Substitutions in a nanobody against a Christiangramia ferredoxin subunit

A leucine set in a loop rich in glycine and glutamate was the landmark of this site on the nitrite reductase/ring-hydroxylating ferredoxin subunit from Christiangramia. The starting nanobody gathered framework and CDR3 side chains around it and made backbone hydrogen bonds along the loop.

Target sequence: MNYGISLNKCKKFNLLEQLYYFRLNTIYMKKLLSLLTVYVLLTACSGSDDSFNNNPNLADLNFRFQVNLSLPEYNNLQFPGNAYATYNYGVKGVVIYNINNDQYVAFELSDPNHPPRSCSAMTLNGVIATCNCDDNSYNVITGQLSEGEGEYGMKPYRVEKSGNMLQVFN

Starting nanobody: EVQLVESGGGVVQPGGSLRLSCAASGFPLRLYNGAWYRQAAGIERELIASILLGDLTFYVDSVKGRFTISRDNSENTMYLQMNSLRAEDTGLYYCARFDLGRWGKIYWGQGTLVTVSS

A model of the two together, with the target as the first chain:
Amino acid sequence: MNYGISLNKCKKFNLLEQLYYFRLNTIYMKKLLSLLTVYVLLTACSGSDDSFNNNPNLADLNFRFQVNLSLPEYNNLQFPGNAYATYNYGVKGVVIYNINNDQYVAFELSDPNHPPRSCSAMTLNGVIATCNCDDNSYNVITGQLSEGEGEYGMKPYRVEKSGNMLQVFN
Amino acid sequence: EVQLVESGGGVVQPGGSLRLSCAASGFPLRLYNGAWYRQAAGIERELIASILLGDLTFYVDSVKGRFTISRDNSENTMYLQMNSLRAEDTGLYYCARFDLGRWGKIYWGQGTLVTVSS
């Protein structure tokens, strides 16, 4: 699931909306009068692969927590370009980054490229999260591996904003 | 099968330009985040540029203003335009697909060599 698309896109469609589906999706000039895009969206929403853990290093924990942006401890998170780390949720913690006050991203702070250990809770410096077990570092804006090696970037979490409240969840 | 194949590497003089290509197959490039990494000899592989959904782009400071990441969804190909090349840009350049789904999976290409020398 992609954060920009998947957070909003696992929607239930009725038959009338399906008949007008092409009109809503033509904004991106999809080449698909074919079944390919529908197949990808349907398999993403069907959840048939949800039982398969693609990263054996990380537990898929259920959590939800709120961030009240009006509180002083979250003051920097009100400004684009700033990140906030908490170590109370997720496997080893969660970092939240403000893209533009309307969009936020969140990622797991356990290094995704080895099993969790005490040193696996990554330390945030600016927008770089660094694993204390090795030299792997990650960009918290995108979740991508910044330096190092591995098959995974940071595990993404979802963020929804309503007023001055963020909901952060898996 | 997901494949990423880089091309366009070669030898170039300082101040010169190269354009790298990353041909994607087995998936539509427009639905995933892409990136370019580089690895100089004896150094860790480093992210240098990203292109996200909606064509948002990010660059590390060492290449900002000199390199441009882009993609052509009709040809299913991602590009890295490299201008004002310097000796420290020498290295193996990898394209990557980054899946932001549940797990942050990275799919790597095999790399293309760029050598900047006088």

Numbering is sequential along each chain and follows no antibody scheme. All structures and binding effects were computed rather than measured, and may be mistaken. Each candidate carried one substitution in the current lead, and a substitution was kept only where stated.

1. R102W, in CDR3, was predicted to impair binding severely. The binder's Arg102 had formed a salt bridge with target Asp60 and a backbone hydrogen bond to target Lys155. With tryptophan there, the nanobody could not be placed reliably. Losing the positive charge opposite Asp60 was a plausible cause.

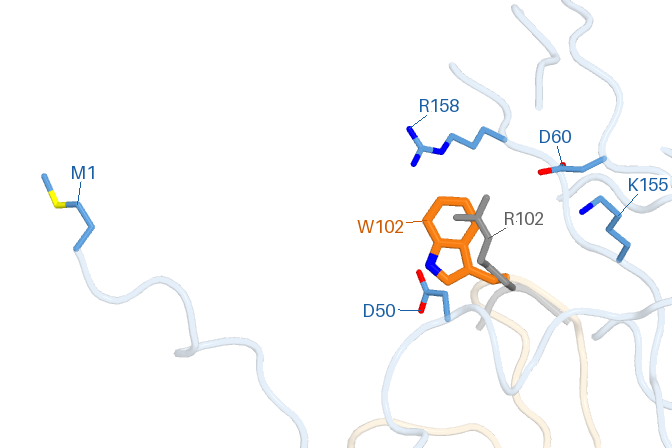
R102W near target Asp60 and Lys155, with the old side chain gray, the new one orange and target residues blue. Throughout, dashed lines are the polar contacts of just the one model drawn; the text counts only contacts that most of the models share.

2. With I106Q, also in CDR3, the candidate was predicted to bind far more weakly. Ile106 had rested against target Leu145, Glu151, Tyr152 and Gly153 while pairing its backbone with that of Glu151. No dependable complex emerged for glutamine, whose polar amide probably suited the nonpolar surface around Leu145 poorly.

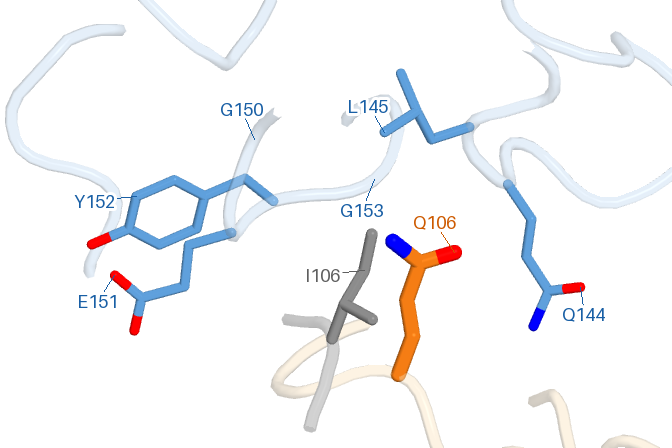
I106Q beside target Leu145, Glu151, Tyr152 and Gly153.

3. P28T, in CDR1, was predicted to improve binding, and this candidate became the current lead. Neither proline nor threonine made a persistent contact with the target, so the interface did not explain the gain. Threonine restores a backbone NH and lifts the constraint of the proline ring, which may have helped CDR1 settle. Thr28 was carried forward.

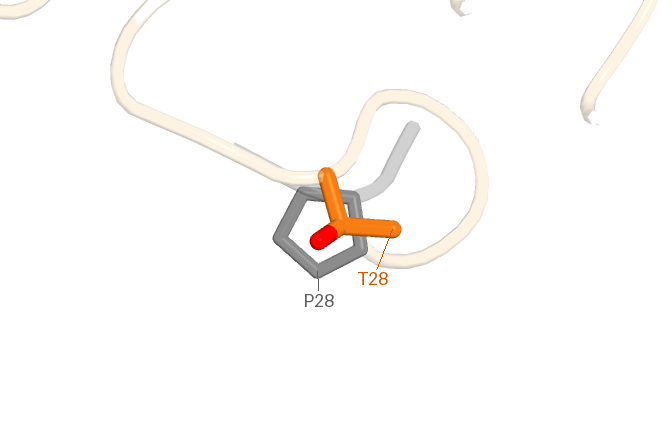
P28T, with no target residue near enough to be drawn.

4. L100M was predicted to impair binding relative to the new lead. Leucine and methionine at this CDR3 position both lay against target Phe107, and in the candidate the binder's Ile106 gained contact with target Gly153. No lost contact accounted for the result, though branched leucine may have fitted the aromatic ring better than the more flexible methionine.

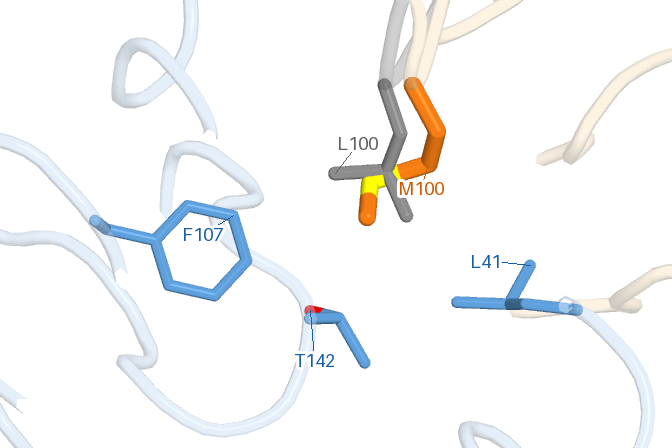
L100M with target Leu41, Phe107 and Thr142.

5. The candidate bearing Y107L in CDR3 was predicted to bind more weakly. Tyr107 had hydrogen-bonded to target Asn53, whereas leucine found no lasting partner. The neighbouring Ile106 also came away from target Leu145, although in CDR2 Leu52 gained contact with target Thr142, and Phe58 with Ile141 and Thr142. The tyrosine may have helped to position CDR3, so the cost could not be assigned to its hydrogen bond alone.

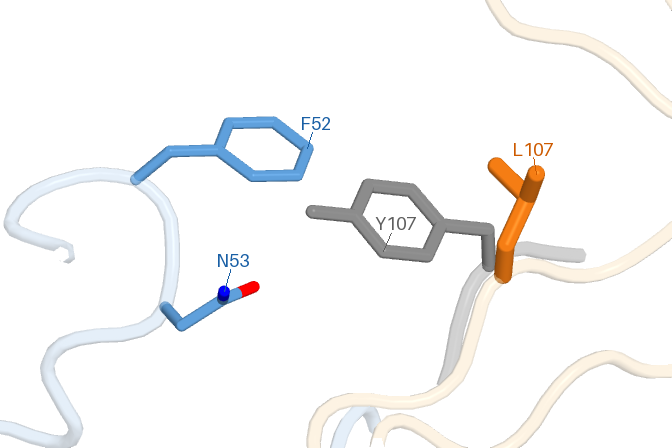
Y107L next to target Phe52 and Asn53.

6. W103G, in the middle of CDR3, was predicted to impair binding greatly. Trp103 had hydrogen-bonded to target Asn54 and pressed against Asn54, Asn55, Asp60 and Lys155. Glycine only grazed the region, and the nanobody shifted. Its Arg102 lost both the salt bridge and the backbone hydrogen bond, and its Leu47 left target Gln144. New CDR2 contacts with target Ile141 and Thr142 did not compensate. The indole therefore seemed to brace its neighbours as well as cover the surface.

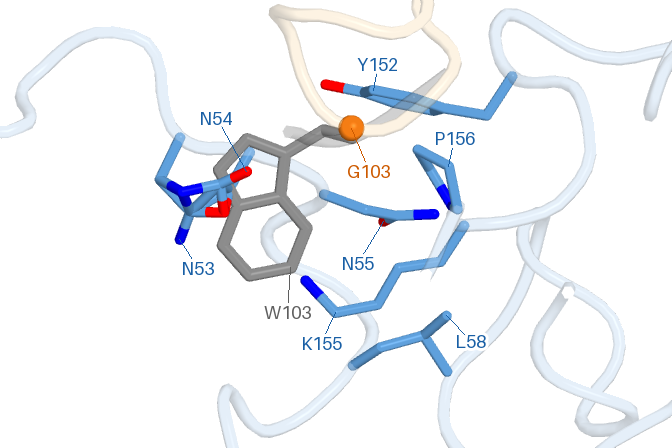
W103G among target Asn53, Asn54, Asn55 and Lys155.

7. W103Y gave a candidate predicted to bind much more weakly. Where tryptophan had spanned the target's asparagine stretch, Asp60 and Lys155, tyrosine yielded no trustworthy arrangement. An aromatic ring was apparently not enough, perhaps because a phenol is smaller than an indole and presents its hydrogen-bond donor in a different place.

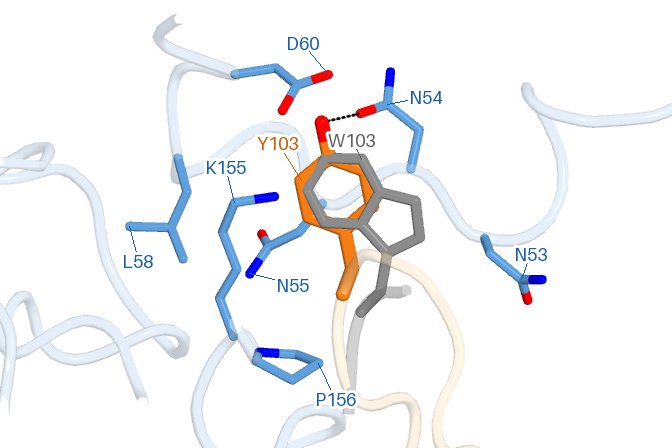
W103Y with target Asn54, Asn55, Asp60 and Lys155.

8. F98M, near the start of CDR3, was predicted to impair binding sharply. Methionine touched the same target residues as phenylalanine, namely Gly143, Gln144 and Gly153, but the nanobody moved and its Leu100 lost contact with target Phe107. Glycines leave the backbone exposed, and a flat, rigid ring probably sat on that surface more securely than a flexible chain.

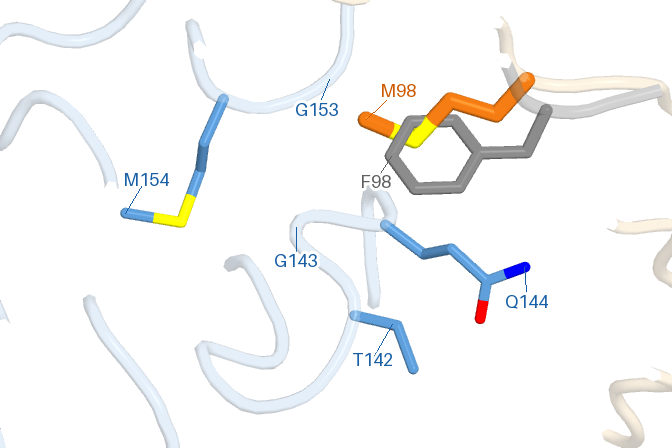
F98M beside target Gly143, Gln144 and Gly153.

9. With L52D in CDR2, the nanobody was predicted to bind far more weakly. Leu52 had only brushed target Thr142 in the current lead, yet the aspartate candidate had no well-defined binding mode. So light a contact did not explain so large a loss. One possibility was the cost of partly shielding a carboxylate from water at the edge of the interface.

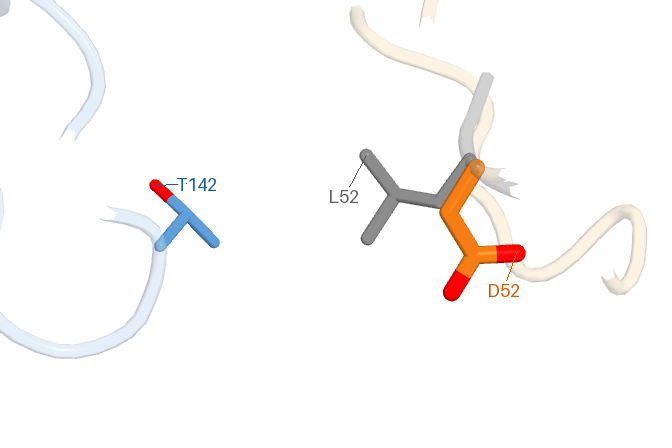
L52D near target Thr142.

10. I106M was predicted to impair binding heavily. Methionine preserved the backbone hydrogen bond with target Glu151 and lay against Glu151, Tyr152 and Gly153, but it lacked isoleucine's contact with Leu145. The binder's Leu47 also lost target Gln144, while its Arg45 gained a salt bridge with target Glu149 and its Leu52 met Thr142. Taken with the glutamine result, this suggested that the position needed isoleucine's compact, branched shape as well as its hydrophobicity.

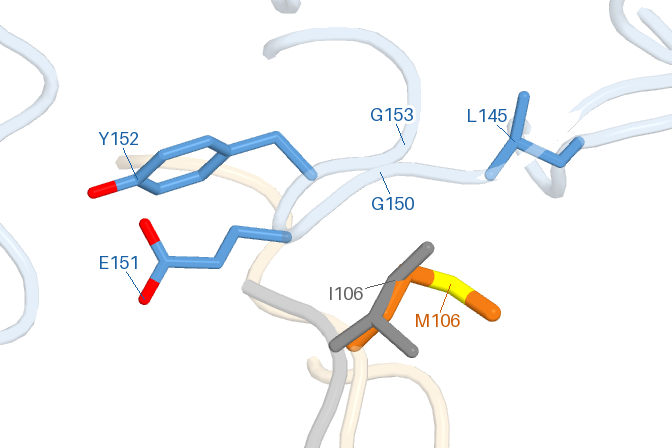
I106M with target Leu145, Glu151, Tyr152 and Gly153.

11. The G34N candidate, altered in CDR1, was predicted to bind more weakly. Both glycine and asparagine made only marginal contact with target Gln144, and the binder's Ile106 gained contact with target Gly153. These contacts left the loss unexplained, although an added side chain might have crowded the nanobody's own structure.

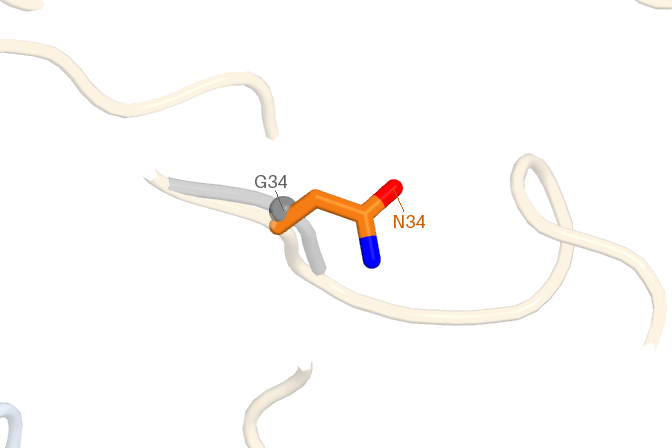
G34N, with no target residue within drawing range.

12. W103L was predicted to impair binding severely. Tryptophan's broad packing and its hydrogen bond to target Asn54 gave way to a complex that could not be modelled with confidence. Leucine is hydrophobic but has neither a flat face nor a side-chain donor. Along with glycine and tyrosine, it pointed to a need for the whole indole.

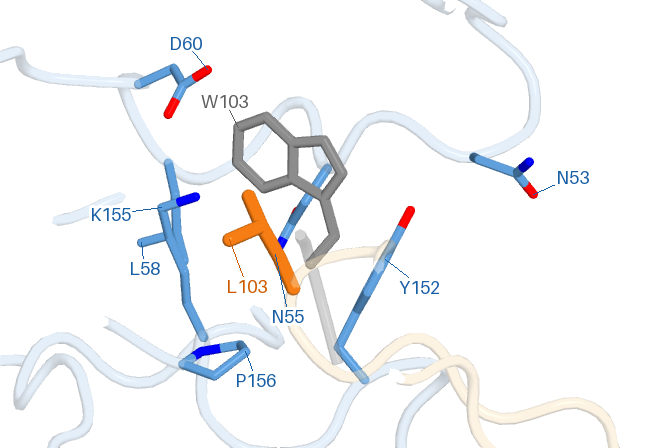
W103L among target Asn53, Asn55, Asp60 and Lys155.

13. After K105N in CDR3, the nanobody was predicted to bind much more weakly. Lys105 had made a salt bridge with target Glu151 and leaned on Tyr152, and the asparagine candidate found no reliable position. Lysine offers a long aliphatic stem with a charged tip, and a short, neutral amide probably replaced neither.

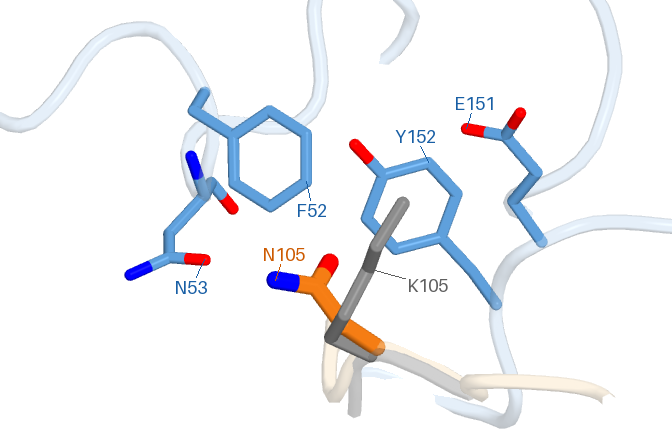
K105N beside target Glu151 and Tyr152.

14. G104V, in CDR3, was predicted to impair binding greatly. Gly104 had been hydrogen-bonded to target Gly153, backbone to backbone, and with valine no convincing complex was obtained. Such a close approach likely left little room for a side chain, and it may also have required backbone angles that glycine adopts most easily.

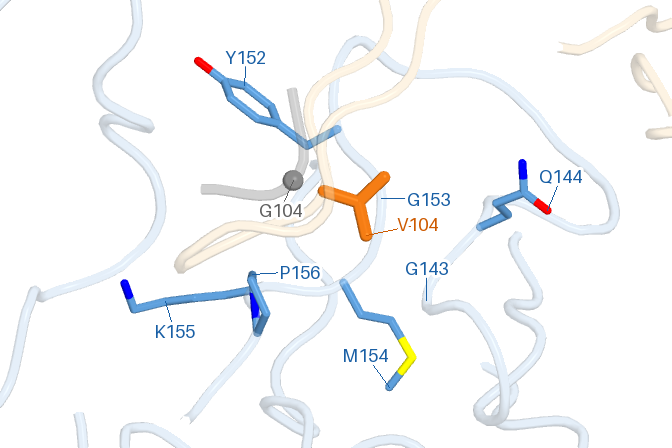
G104V with target Tyr152, Gly153, Met154 and Lys155.

15. The candidate with G101Y was predicted to bind far more weakly. Gly101 had scarcely reached target Pro156, and the tyrosine version could not be positioned with any certainty. Direct contacts offered little explanation. The glycine may instead have permitted the CDR3 turn that presented Arg102 and Trp103 to the target.

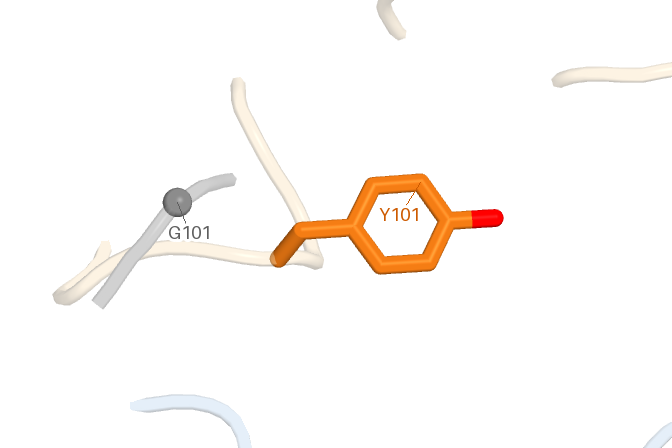
G101Y, with no target residue close enough to appear.

16. R102S was predicted to impair binding drastically. Serine could not reproduce arginine's salt bridge with target Asp60, and the binding mode became uncertain. Since a small polar residue and a bulky aromatic one had both fared badly here, arginine's charge and reach seemed to be what mattered, despite the like charge of target Lys155 nearby.

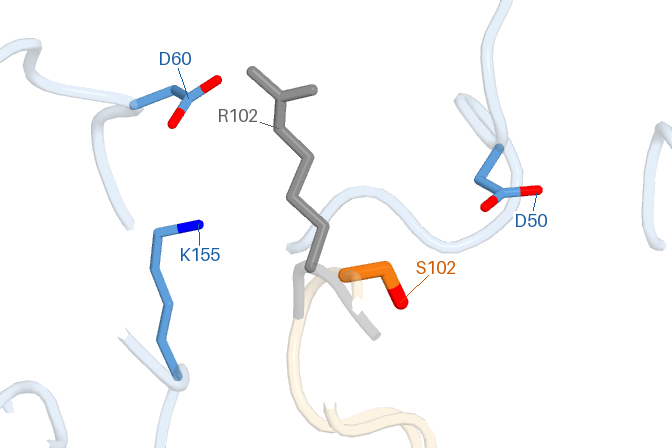
R102S near target Asp50, Asp60 and Lys155.

17. With G104L, the candidate was predicted to bind much more weakly. Glycine had allowed backbone pairing with target Gly153, while leucine, like valine, gave no dependable complex. Leucine branches farther from the backbone than valine does, so the difficulty probably lay in adding bulk here, wherever the branch fell.

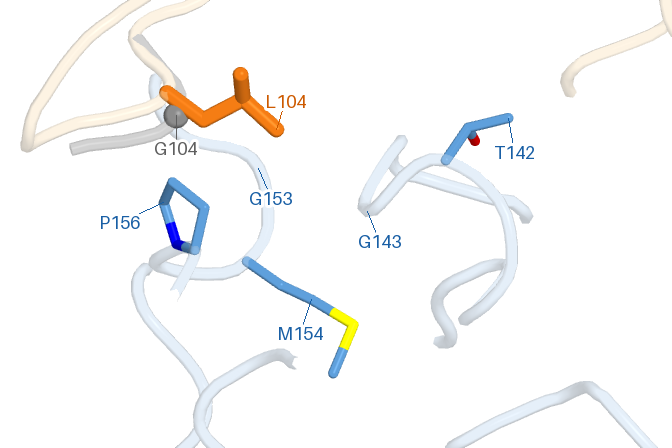
G104L beside target Gly143, Gly153, Met154 and Pro156.

18. The F58E candidate, altered in CDR2, was predicted to bind more tightly and became the current lead. Phe58 had only skimmed target Asn139, and glutamate lightly touched Asn139 and Thr142. The binder's Leu52 now settled against target Thr142 and its Ile106 against Gly153, while its Tyr107 lost the hydrogen bond to target Asn53. Glutamate made no salt bridge, so the benefit may have come from putting a water-friendly side chain at the rim. The added packing was not a sufficient explanation, as each of those contacts had also appeared in candidates that fared worse.

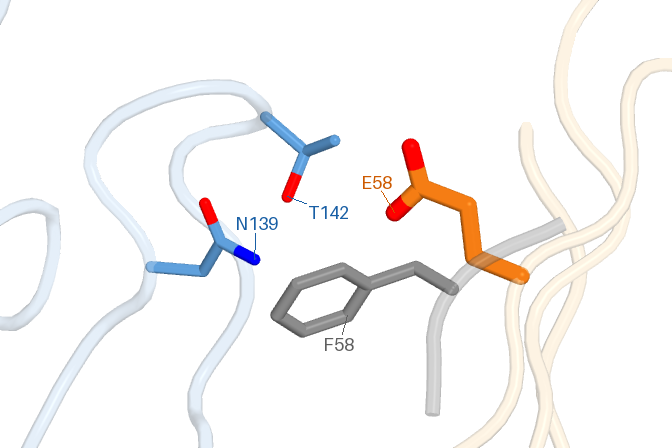
F58E with target Asn139 and Thr142.

The best design overall carried P28T and F58E. It was predicted to bind more tightly than the starting nanobody, and its interface was modelled with confidence.

Final nanobody: EVQLVESGGGVVQPGGSLRLSCAASGFTLRLYNGAWYRQAAGIERELIASILLGDLTEYVDSVKGRFTISRDNSENTMYLQMNSLRAEDTGLYYCARFDLGRWGKIYWGQGTLVTVSS

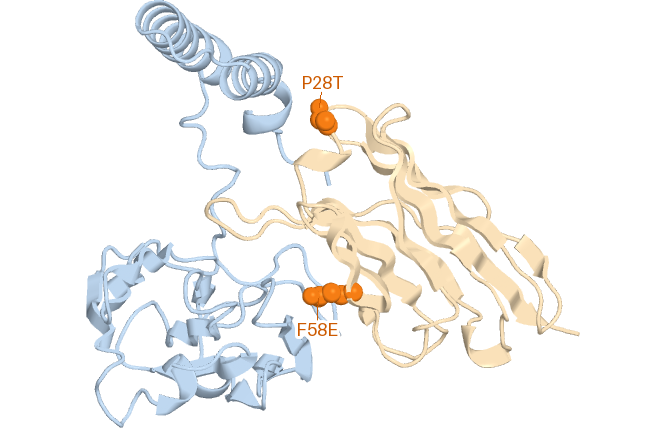
The whole final complex, with the target pale blue, the binder pale orange and the side chains from P28T and F58E as orange spheres.

The predictions favored a binder that kept its CDR3 intact. That meant long, positive side chains at Arg102 and Lys105, facing target Asp60 and Glu151, and an indole at Trp103 against target Asn54, Asn55 and Lys155. It also meant a flat ring at Phe98 over the target's glycines, and branched hydrophobic residues at Leu100 and Ile106 against target Phe107 and Leu145. Glycine was preferred at binder positions 101 and 104, probably for loop shape and close backbone approach. The framework's Tyr37, Arg45, Leu47 and Trp108 held the target loop from Gln144 to Gly150, although no substitution tested them.

The predictions disfavored removing those CDR3 charges, shrinking Trp103, exchanging shaped hydrophobic side chains for methionine, or enlarging the binder's glycines, including Gly34. They also went against aspartate at binder position 52 and leucine at 107. The modelled gains came from outside the core of the interface, with threonine at position 28 and glutamate at 58, where the nanobody touched the target lightly or not at all.